Supplementary Note: Single and Paired Edits to a Nanobody Against a Bacterial Hsp20/Alpha Crystallin Family Protein

The surface of the target that the binder covered was a patch of neighboring beta strands, edged by loops, in an Hsp20/alpha crystallin family protein from bacteria. Proteins of this family are widely known as small heat shock proteins, chaperones that help to keep other proteins from aggregating. The patch was mixed in character, with aliphatic and aromatic side chains set among charged ones. The binder was a nanobody of 116 residues. All structures here were modelled, and whether each edit strengthened or weakened binding was likewise a computed prediction that no measurement has confirmed.

Target sequence: MVSDFNRLQQQMRRLMEDMVHQLSPRFLLDQRVWYPQMDIMETPQAFVILADASGLKKNEIQVTIKKNLVYLYGRRERPSTPETMRFLQMEIEYGSFERVFQLPVLINEDKIEAQYQDGLLTITLPKKPTQAKTIPIK

Starting binder sequence: QVQLQESGGGLVQPGGSLRLSCAASGDISSILAVGWYRQSPGKQRELVATIFDDISLNHVYSVKGRFTISRENAKNAWYLQMNSLKPEDTGVYYCHAYLQGGLSSWGQGTQVTVSS

Backbone model:
Amino acid sequence: MVSDFNRLQQQMRRLMEDMVHQLSPRFLLDQRVWYPQMDIMETPQAFVILADASGLKKNEIQVTIKKNLVYLYGRRERPSTPETMRFLQMEIEYGSFERVFQLPVLINEDKIEAQYQDGLLTITLPKKPTQAKTIPIK
Amino acid sequence: QVQLQESGGGLVQPGGSLRLSCAASGDISSILAVGWYRQSPGKQRELVATIFDDISLNHVYSVKGRFTISRENAKNAWYLQMNSLKPEDTGVYYCHAYLQGGLSSWGQGTQVTVSS
């Protein structure tokens, strides 16, 4: 029930964003940017982002963390095509992308790991350790 | 809701400078990051620079050292300082804000033309 509601909310947001872009007058530029599909998962020790980002170059992926904010940047370039080619269908999105996530807790910025393999980008964001405080008895 | 308004574009000679401004109104506290995109004639829109908290990031190698993104908290404004402008920098420049909840907002764009 809760997951169905969240999915409906995401679909509604996506629809509204598409409507804004598609209802623009013919002189307005297409402002939609490509967004890799992403999952954000939580374990007791960390958050994990799994992004479907095939076609990215490793050296063009950037992950930057500040406090509980995660910034992702990458670029996917369309492959070169022969001059004798025409497209019959074009659905793959290309170009640069960025995503910003706000996580519910602070991240241990020194221990972030990122791996890119088989078109999947995996980012592991360890939570900051909980500090125990001892109250002196006076 | 956040509304963005760009200004500061115009016609400039090669080697000149412009400072683009992006003024925000509405729910400013929802803004997580601001970026500048540009769209050159005949090309796809590209992300040029982003400011994320107090971190400034430059995403286009050919503008590295020439363009600087900055923020002025007191005015709810972001700037793109563009120095040593070249004809290939010609295009429409858009301010974009990433908002809480996975939302975003776009400005309407400001034209930058670099020609002799």

In the starting model, all three CDRs and part of the framework met the target. In CDR1, the binder's Leu32 lay against the target's Val100 and Gln102. In CDR2, Phe52 covered a broad stretch from Thr64 to Tyr71, Leu57 rested on Gln62 and Tyr71, and His59 hydrogen-bonded to Tyr71 while contacting Tyr73. Thr50 hydrogen-bonded to Tyr71 and Glu98, and Asp53 and Asp54 formed salt bridges with the target's Lys66. In CDR3, Tyr98 sat against Arg99 and Val100. From the framework, Tyr37 hydrogen-bonded to Glu98, Leu47 touched Tyr73 and Glu98, and Arg45 and Trp106 reached the backbone of Gln31. Each step below tested one or two edits on the best design so far, called the incumbent.

Step 1. The edits were Phe52Leu and Leu57Phe, both in CDR2. Outcome of Phe52Leu with Leu57Phe: the pair was predicted to stabilize the complex with the target. Phe52 had spread over Thr64, Ile65, Lys66, Leu69, Val70 and Tyr71; Leu52 kept only Leu69 from that group and added Val100. Phe57 retained Gln62 and Tyr71 and gained Thr64. The binder also shifted in its modelled pose, with Tyr98 gaining a hydrogen bond to Glu98 while Tyr37 lost its own to the same residue, and Thr50 lost its hydrogen bond to Tyr71. An aromatic ring at 57 may suit the ground beside Tyr71, but the edits were made together and neither can be credited alone. Both were carried forward into the new incumbent.

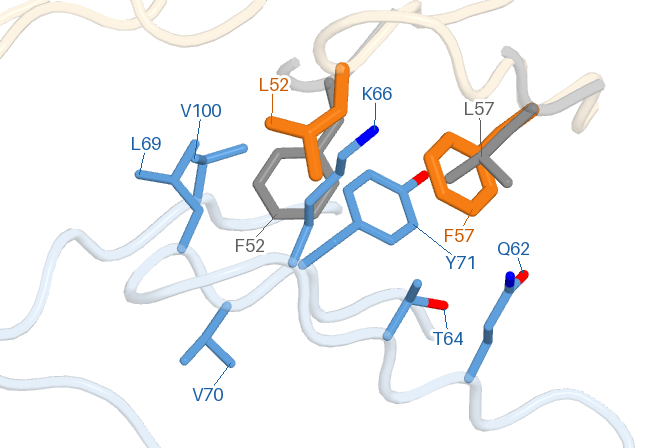
Close-up of Phe52Leu and Leu57Phe, with the old side chains in gray, the new ones in orange and the target's residues, among them Gln62, Thr64, Leu69, Tyr71 and Val100, in blue. These views use one predicted model apiece and draw its polar contacts as dashes; only those that persist from model to model count as bonds in the text.

Step 2. The edit was His59Met, in CDR2. The His59Met mutant was predicted to bind the target less avidly than the incumbent. His59 had hydrogen-bonded to the target's Tyr71 and lain against both Tyr71 and Tyr73; Met59 kept no lasting contact with the target. Tyr37 regained a hydrogen bond to Glu98, which evidently did not make up the difference in the prediction. The likely reason is that methionine's side chain, flexible and without a polar hydrogen, could not replace histidine's hydrogen bond to Tyr71. His59 was retained and the incumbent stood.

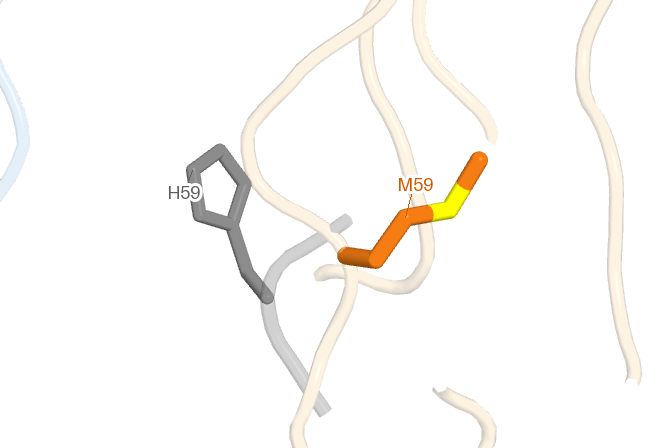
Close-up of His59Met, with the old binder laid onto the new pose; no target residue is close enough to be drawn.

Step 3. The edit was Ser56Val, in CDR2. Ser56Val was predicted to render the binder more potent at binding the target. Neither Ser56 nor Val56 made a lasting contact with the target, although the position lies directly beside Phe57, which did. The contacts therefore do not explain the gain. An effect on the loop itself is possible, but nothing in the model demonstrates one. Val56 was carried forward, joining Leu52 and Phe57 in the incumbent.

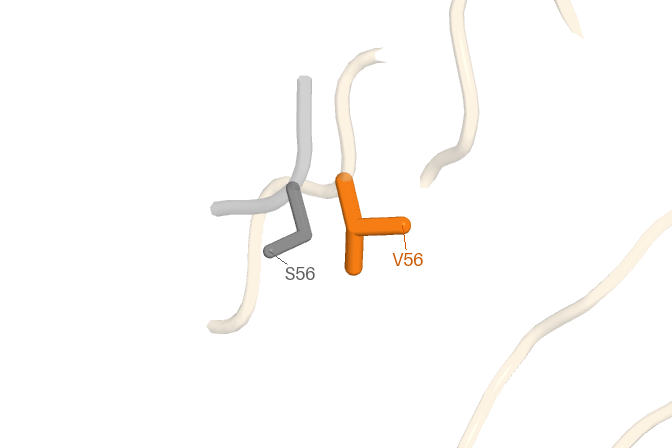
Close-up of Ser56Val; no target residue is close enough to be drawn.

Step 4. The edit was Gly102Phe, in CDR3. The Gly102Phe variant showed better predicted binding. Gly102, which has no side chain beyond a hydrogen, had made no lasting contact; Phe102 lay against the target's Ile40 and Phe101. The pose shifted as well. Leu32 came to touch Phe101, Ala33 met Val100, and Gln100 hydrogen-bonded to Gln102, while Thr50 lost its contact with Tyr71 and Asp53 no longer lay along Lys66. The new hydrophobic contact with Ile40 and Phe101 probably accounts for at least part of the gain. Phe102 was carried forward into the new incumbent.

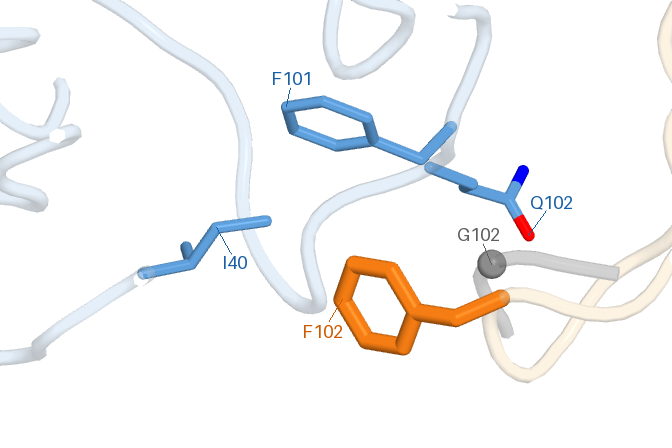
Close-up of Gly102Phe, with the target's Ile40, Phe101 and Gln102 drawn.

Step 5. The edit was Tyr98Arg, in CDR3. With the incumbent as the baseline, Tyr98Arg was predicted to lower affinity for the target, and by a large margin. Tyr98 had hydrogen-bonded to Glu98 of the target, through both that residue's side chain and its backbone, and had lain against Glu98, Arg99 and Val100. For Arg98 the modelling gave no placement that could be trusted, so no replacement contacts can be described. One probable cause is the loss of the aromatic ring in favor of a positive charge, which would be unwelcome near the target's own Arg99. Tyr98 was retained.

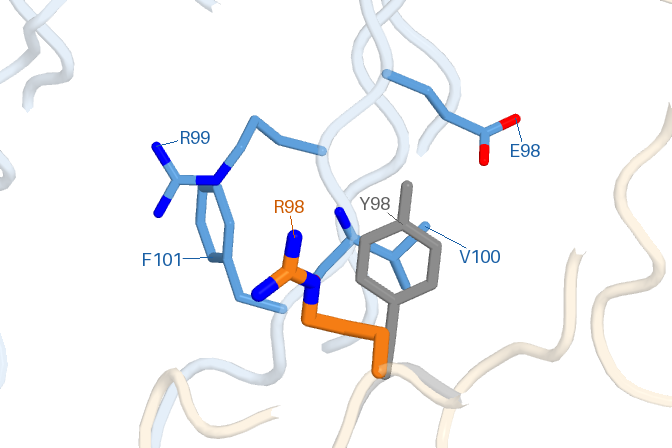
Close-up of Tyr98Arg, with the variant laid onto the earlier design's pose and the target's Glu98, Arg99, Val100 and Phe101 drawn.

Step 6. The edit was Leu32Asn, in CDR1. Outcome of Leu32Asn: it was predicted to destabilize the complex with the target. Leu32 had rested against Leu69, Phe101 and Gln102; Asn32 still reached Leu69 and Gln102 but lost Phe101. Asp53 resumed its contact along Lys66, without restoring the predicted binding. Asparagine's polar amide was presumably a poorer partner than leucine for the hydrophobic side chains here. Leu32 was retained.

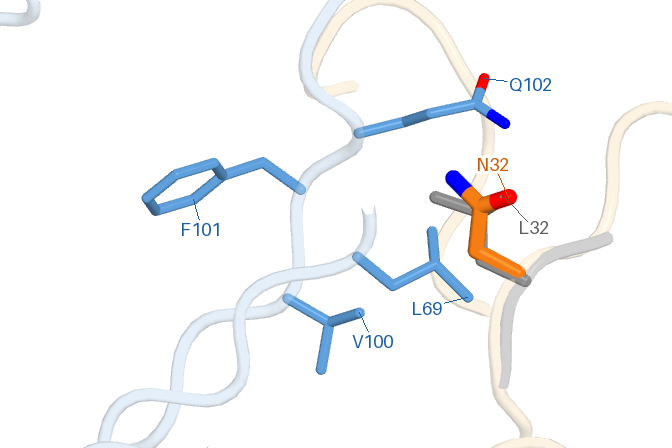
Close-up of Leu32Asn, with the target's Leu69, Val100, Phe101 and Gln102 drawn.

Step 7. The edits were Tyr98Arg and Leu103Pro, both in CDR3. The Tyr98Arg, Leu103Pro double mutant was predicted to bind the target far less avidly than the incumbent. Tyr98 again gave up its hydrogen bonds to Glu98 and its contacts with Glu98, Arg99 and Val100, and again the variant could not be placed reliably. Leu103 had made no lasting contact to lose. Since Tyr98Arg alone had already brought a large predicted loss, it may be enough to explain this one; what Leu103Pro added cannot be told. Neither edit was kept.

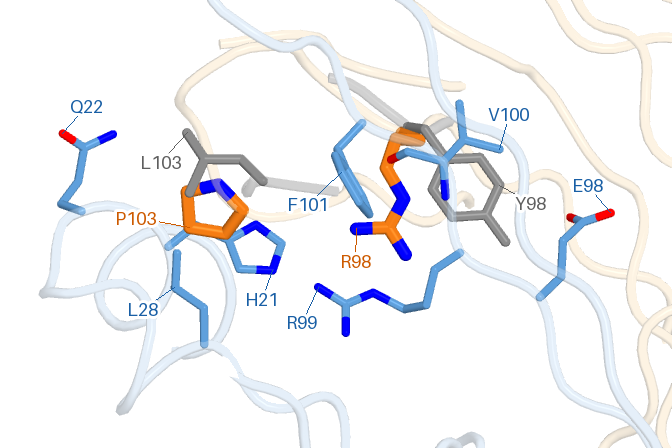
Close-up of Tyr98Arg and Leu103Pro, with the variant laid onto the earlier design's pose and target residues including His21, Leu28, Glu98, Arg99 and Val100 drawn.

Step 8. The edit was Ser104His, in CDR3. Ser104His was predicted to render the binder less potent at binding the target. Neither Ser104 nor His104 held a lasting contact with the target, and no other contact changed. The model thus offers no explanation for the loss. Ser104 was retained.

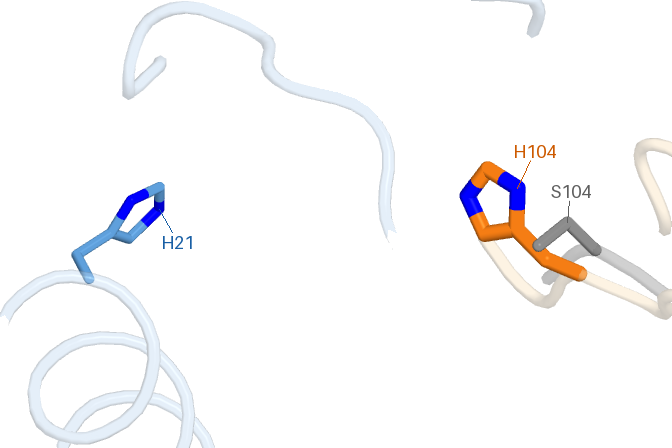
Close-up of Ser104His, with the target's His21 drawn.

Step 9. The edit was Leu32Ile, in CDR1. The Leu32Ile variant showed essentially unchanged predicted binding. Ile32 kept all three of leucine's partners, Leu69, Phe101 and Gln102, and added Val100. The two side chains are equal in size and similarly hydrophobic, which probably explains why they were interchangeable here. With no gain predicted, Leu32 stayed in the incumbent.

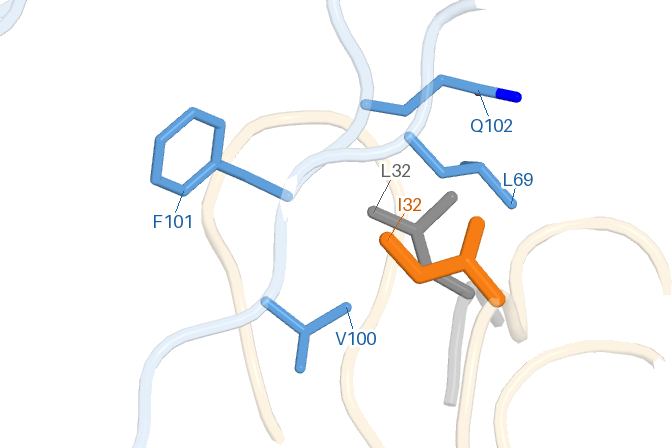
Close-up of Leu32Ile, with the target's Leu69, Val100, Phe101 and Gln102 drawn.

Step 10. The edit was Phe102Tyr, in CDR3. With the incumbent as the baseline, Phe102Tyr was predicted to keep affinity for the target about level. Tyr102 met the same two target residues as Phe102, Ile40 and Phe101. The aromatic ring was preserved, and the added hydroxyl found no hydrogen-bond partner on the target, which fits the flat outcome. Phe102 was retained.

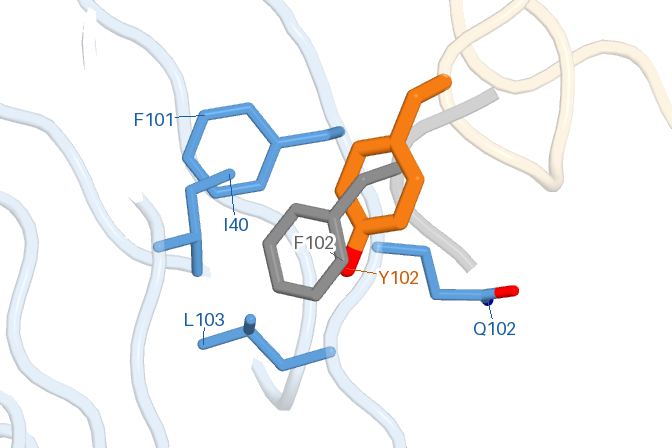
Close-up of Phe102Tyr, with the target's Ile40, Phe101, Gln102 and Leu103 drawn.

Step 11. The edits were Thr50Ile, in CDR2, and Ser105Ile, in CDR3. Outcome of Thr50Ile with Ser105Ile: the pair was predicted to destabilize the complex with the target. Thr50 had hydrogen-bonded to Glu98 and lain against it; Ile50 lost both interactions and turned to Tyr71 instead. Position 105 made no lasting contact before or after. The pose shifted, Tyr37 gained a hydrogen bond and contact with Glu98, and Leu47 lost Tyr73. Isoleucine's side chain cannot hydrogen-bond to Glu98, a plausible source of the loss, though the share due to Ser105Ile is unknown. Neither edit was kept.

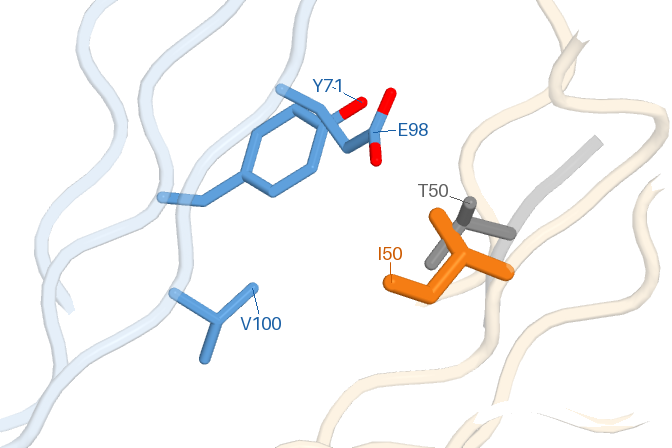
Close-up of Thr50Ile, with the target's Tyr71, Glu98 and Val100 drawn.

Step 12. The edits were Leu52Ile, in CDR2, and Phe102Leu, in CDR3. The Leu52Ile, Phe102Leu double mutant was predicted to bind the target less avidly than the incumbent. Leu52 had touched Leu69 and Val100; Ile52 kept Val100 but exchanged Leu69 for Tyr71. Leu102 still reached Ile40 and Phe101, though without an aromatic ring. Either change might have contributed, and the pair does not separate them. Leu52 and Phe102 were both retained.

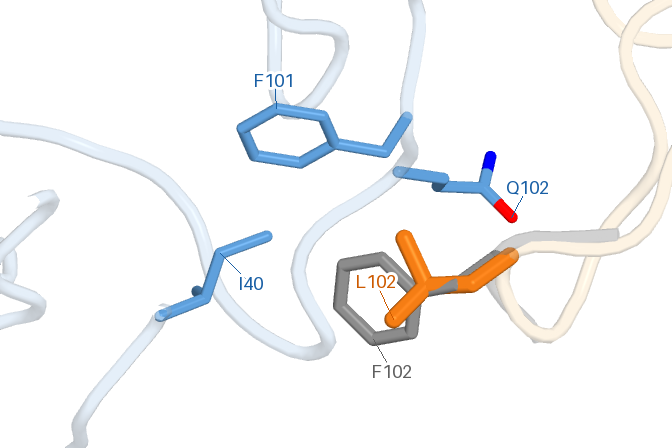
Close-up of Phe102Leu, with the target's Ile40, Phe101 and Gln102 drawn.

Step 13. The edit was Thr50His, in CDR2. Thr50His was predicted to render the binder much less potent at binding the target. His50 kept both the hydrogen bond to Glu98 and the contact with it, so the loss did not arise from that partnership disappearing. The pose shifted, however, and Ala33 lost Val100. Histidine is considerably larger than threonine and may have forced the shift, but the listed contacts alone do not account for so large an effect. Thr50 was retained.

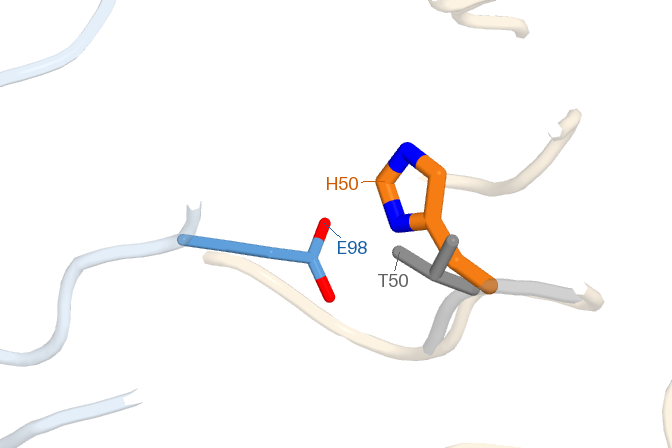
Close-up of Thr50His, with the target's Glu98 drawn.

Step 14. The edit was Ser104Glu, in CDR3. The Ser104Glu variant showed virtually unchanged predicted binding. Ser104 had made no lasting contact, and Glu104 made only a glancing one with Arg99 of the target. The charges are opposite, but so slight a contact probably contributed little. Ser104 was retained.

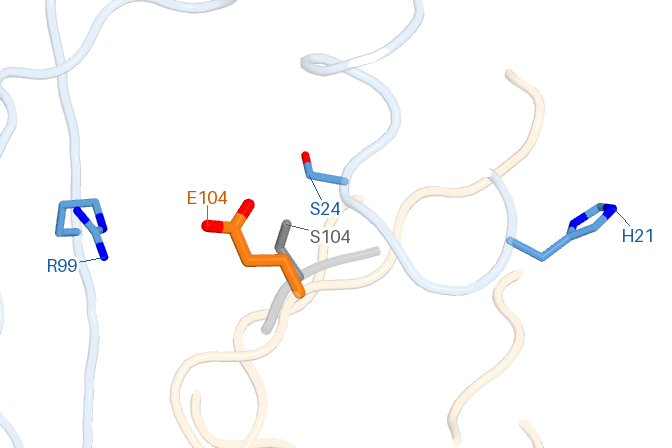
Close-up of Ser104Glu, with the target's His21, Ser24 and Arg99 drawn.

Step 15. The edit was Leu103Phe, in CDR3. With the incumbent as the baseline, Leu103Phe was predicted to hold affinity for the target roughly constant. Neither Leu103 nor Phe103 made a lasting contact. Gln44, in the framework, gained a hydrogen bond to Glu93, with no predicted benefit. The larger ring apparently found nothing to rest against, consistent with the flat outcome. Leu103 was retained.

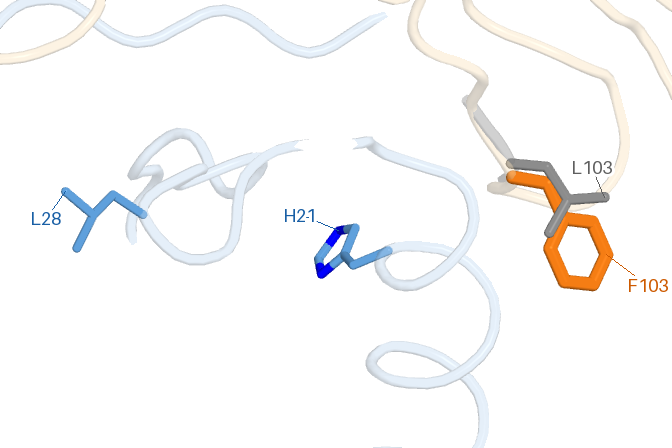
Close-up of Leu103Phe, with the target's His21 and Leu28 drawn.

The overall best design was therefore the incumbent established at step 4, carrying Phe52Leu, Ser56Val, Leu57Phe and Gly102Phe. It was predicted to bind far better than the starting design, and its modelled interface was a confident one.

Final binder sequence: QVQLQESGGGLVQPGGSLRLSCAASGDISSILAVGWYRQSPGKQRELVATILDDIVFNHVYSVKGRFTISRENAKNAWYLQMNSLKPEDTGVYYCHAYLQGFLSSWGQGTQVTVSS

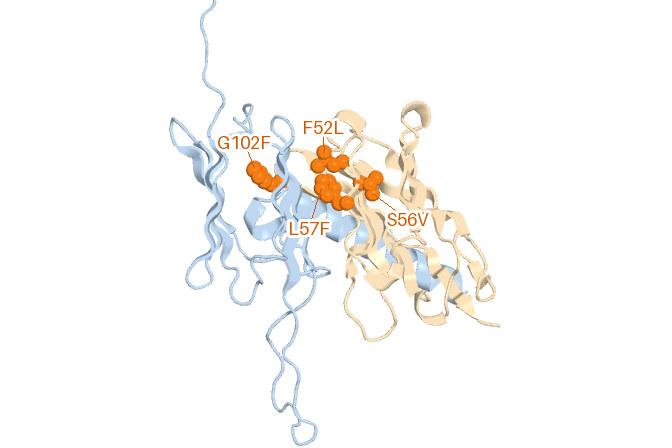
The whole final complex, with the target in pale blue, the binder in pale orange and the side chains that differ from the start shown as orange spheres.

What this target wants from a binder, as far as the predictions go, is a set of hydrophobic and aromatic contacts combined with a few well-placed polar ones. At position 98 they favored tyrosine, which served Glu98, Arg99 and Val100 together; arginine there was heavily penalized. At 102 they favored an aromatic ring against Ile40 and Phe101, with phenylalanine and tyrosine equivalent; leucine was tested only alongside another edit, so its own cost is uncertain. At 32 they favored a branched aliphatic side chain, leucine or isoleucine, over polar asparagine.

In CDR2, the predictions favored leucine at 52 together with phenylalanine at 57, a pairing whose parts were never separated. They favored histidine at 59, for its hydrogen bond to Tyr71, and threonine at 50, beside Glu98. Histidine at 50 was strongly disfavored even though it kept the Glu98 contacts, and isoleucine there fared worse in company with a second edit. Asp53 and Asp54 kept their salt bridges with Lys66 in the final model; they were never varied, so their importance is inferred from charge alone.

Positions without lasting contacts were harder to read. Valine at 56 was favored and histidine at 104 disfavored for reasons the contacts do not show, while glutamate at 104 and phenylalanine at 103 changed little. The predictions advise against placing positive charge near Arg99, polar groups at position 32, or bulk at position 50. They also caution against counting contacts as gains in themselves: a recovered Tyr37 hydrogen bond to Glu98 accompanied two of the weaker variants.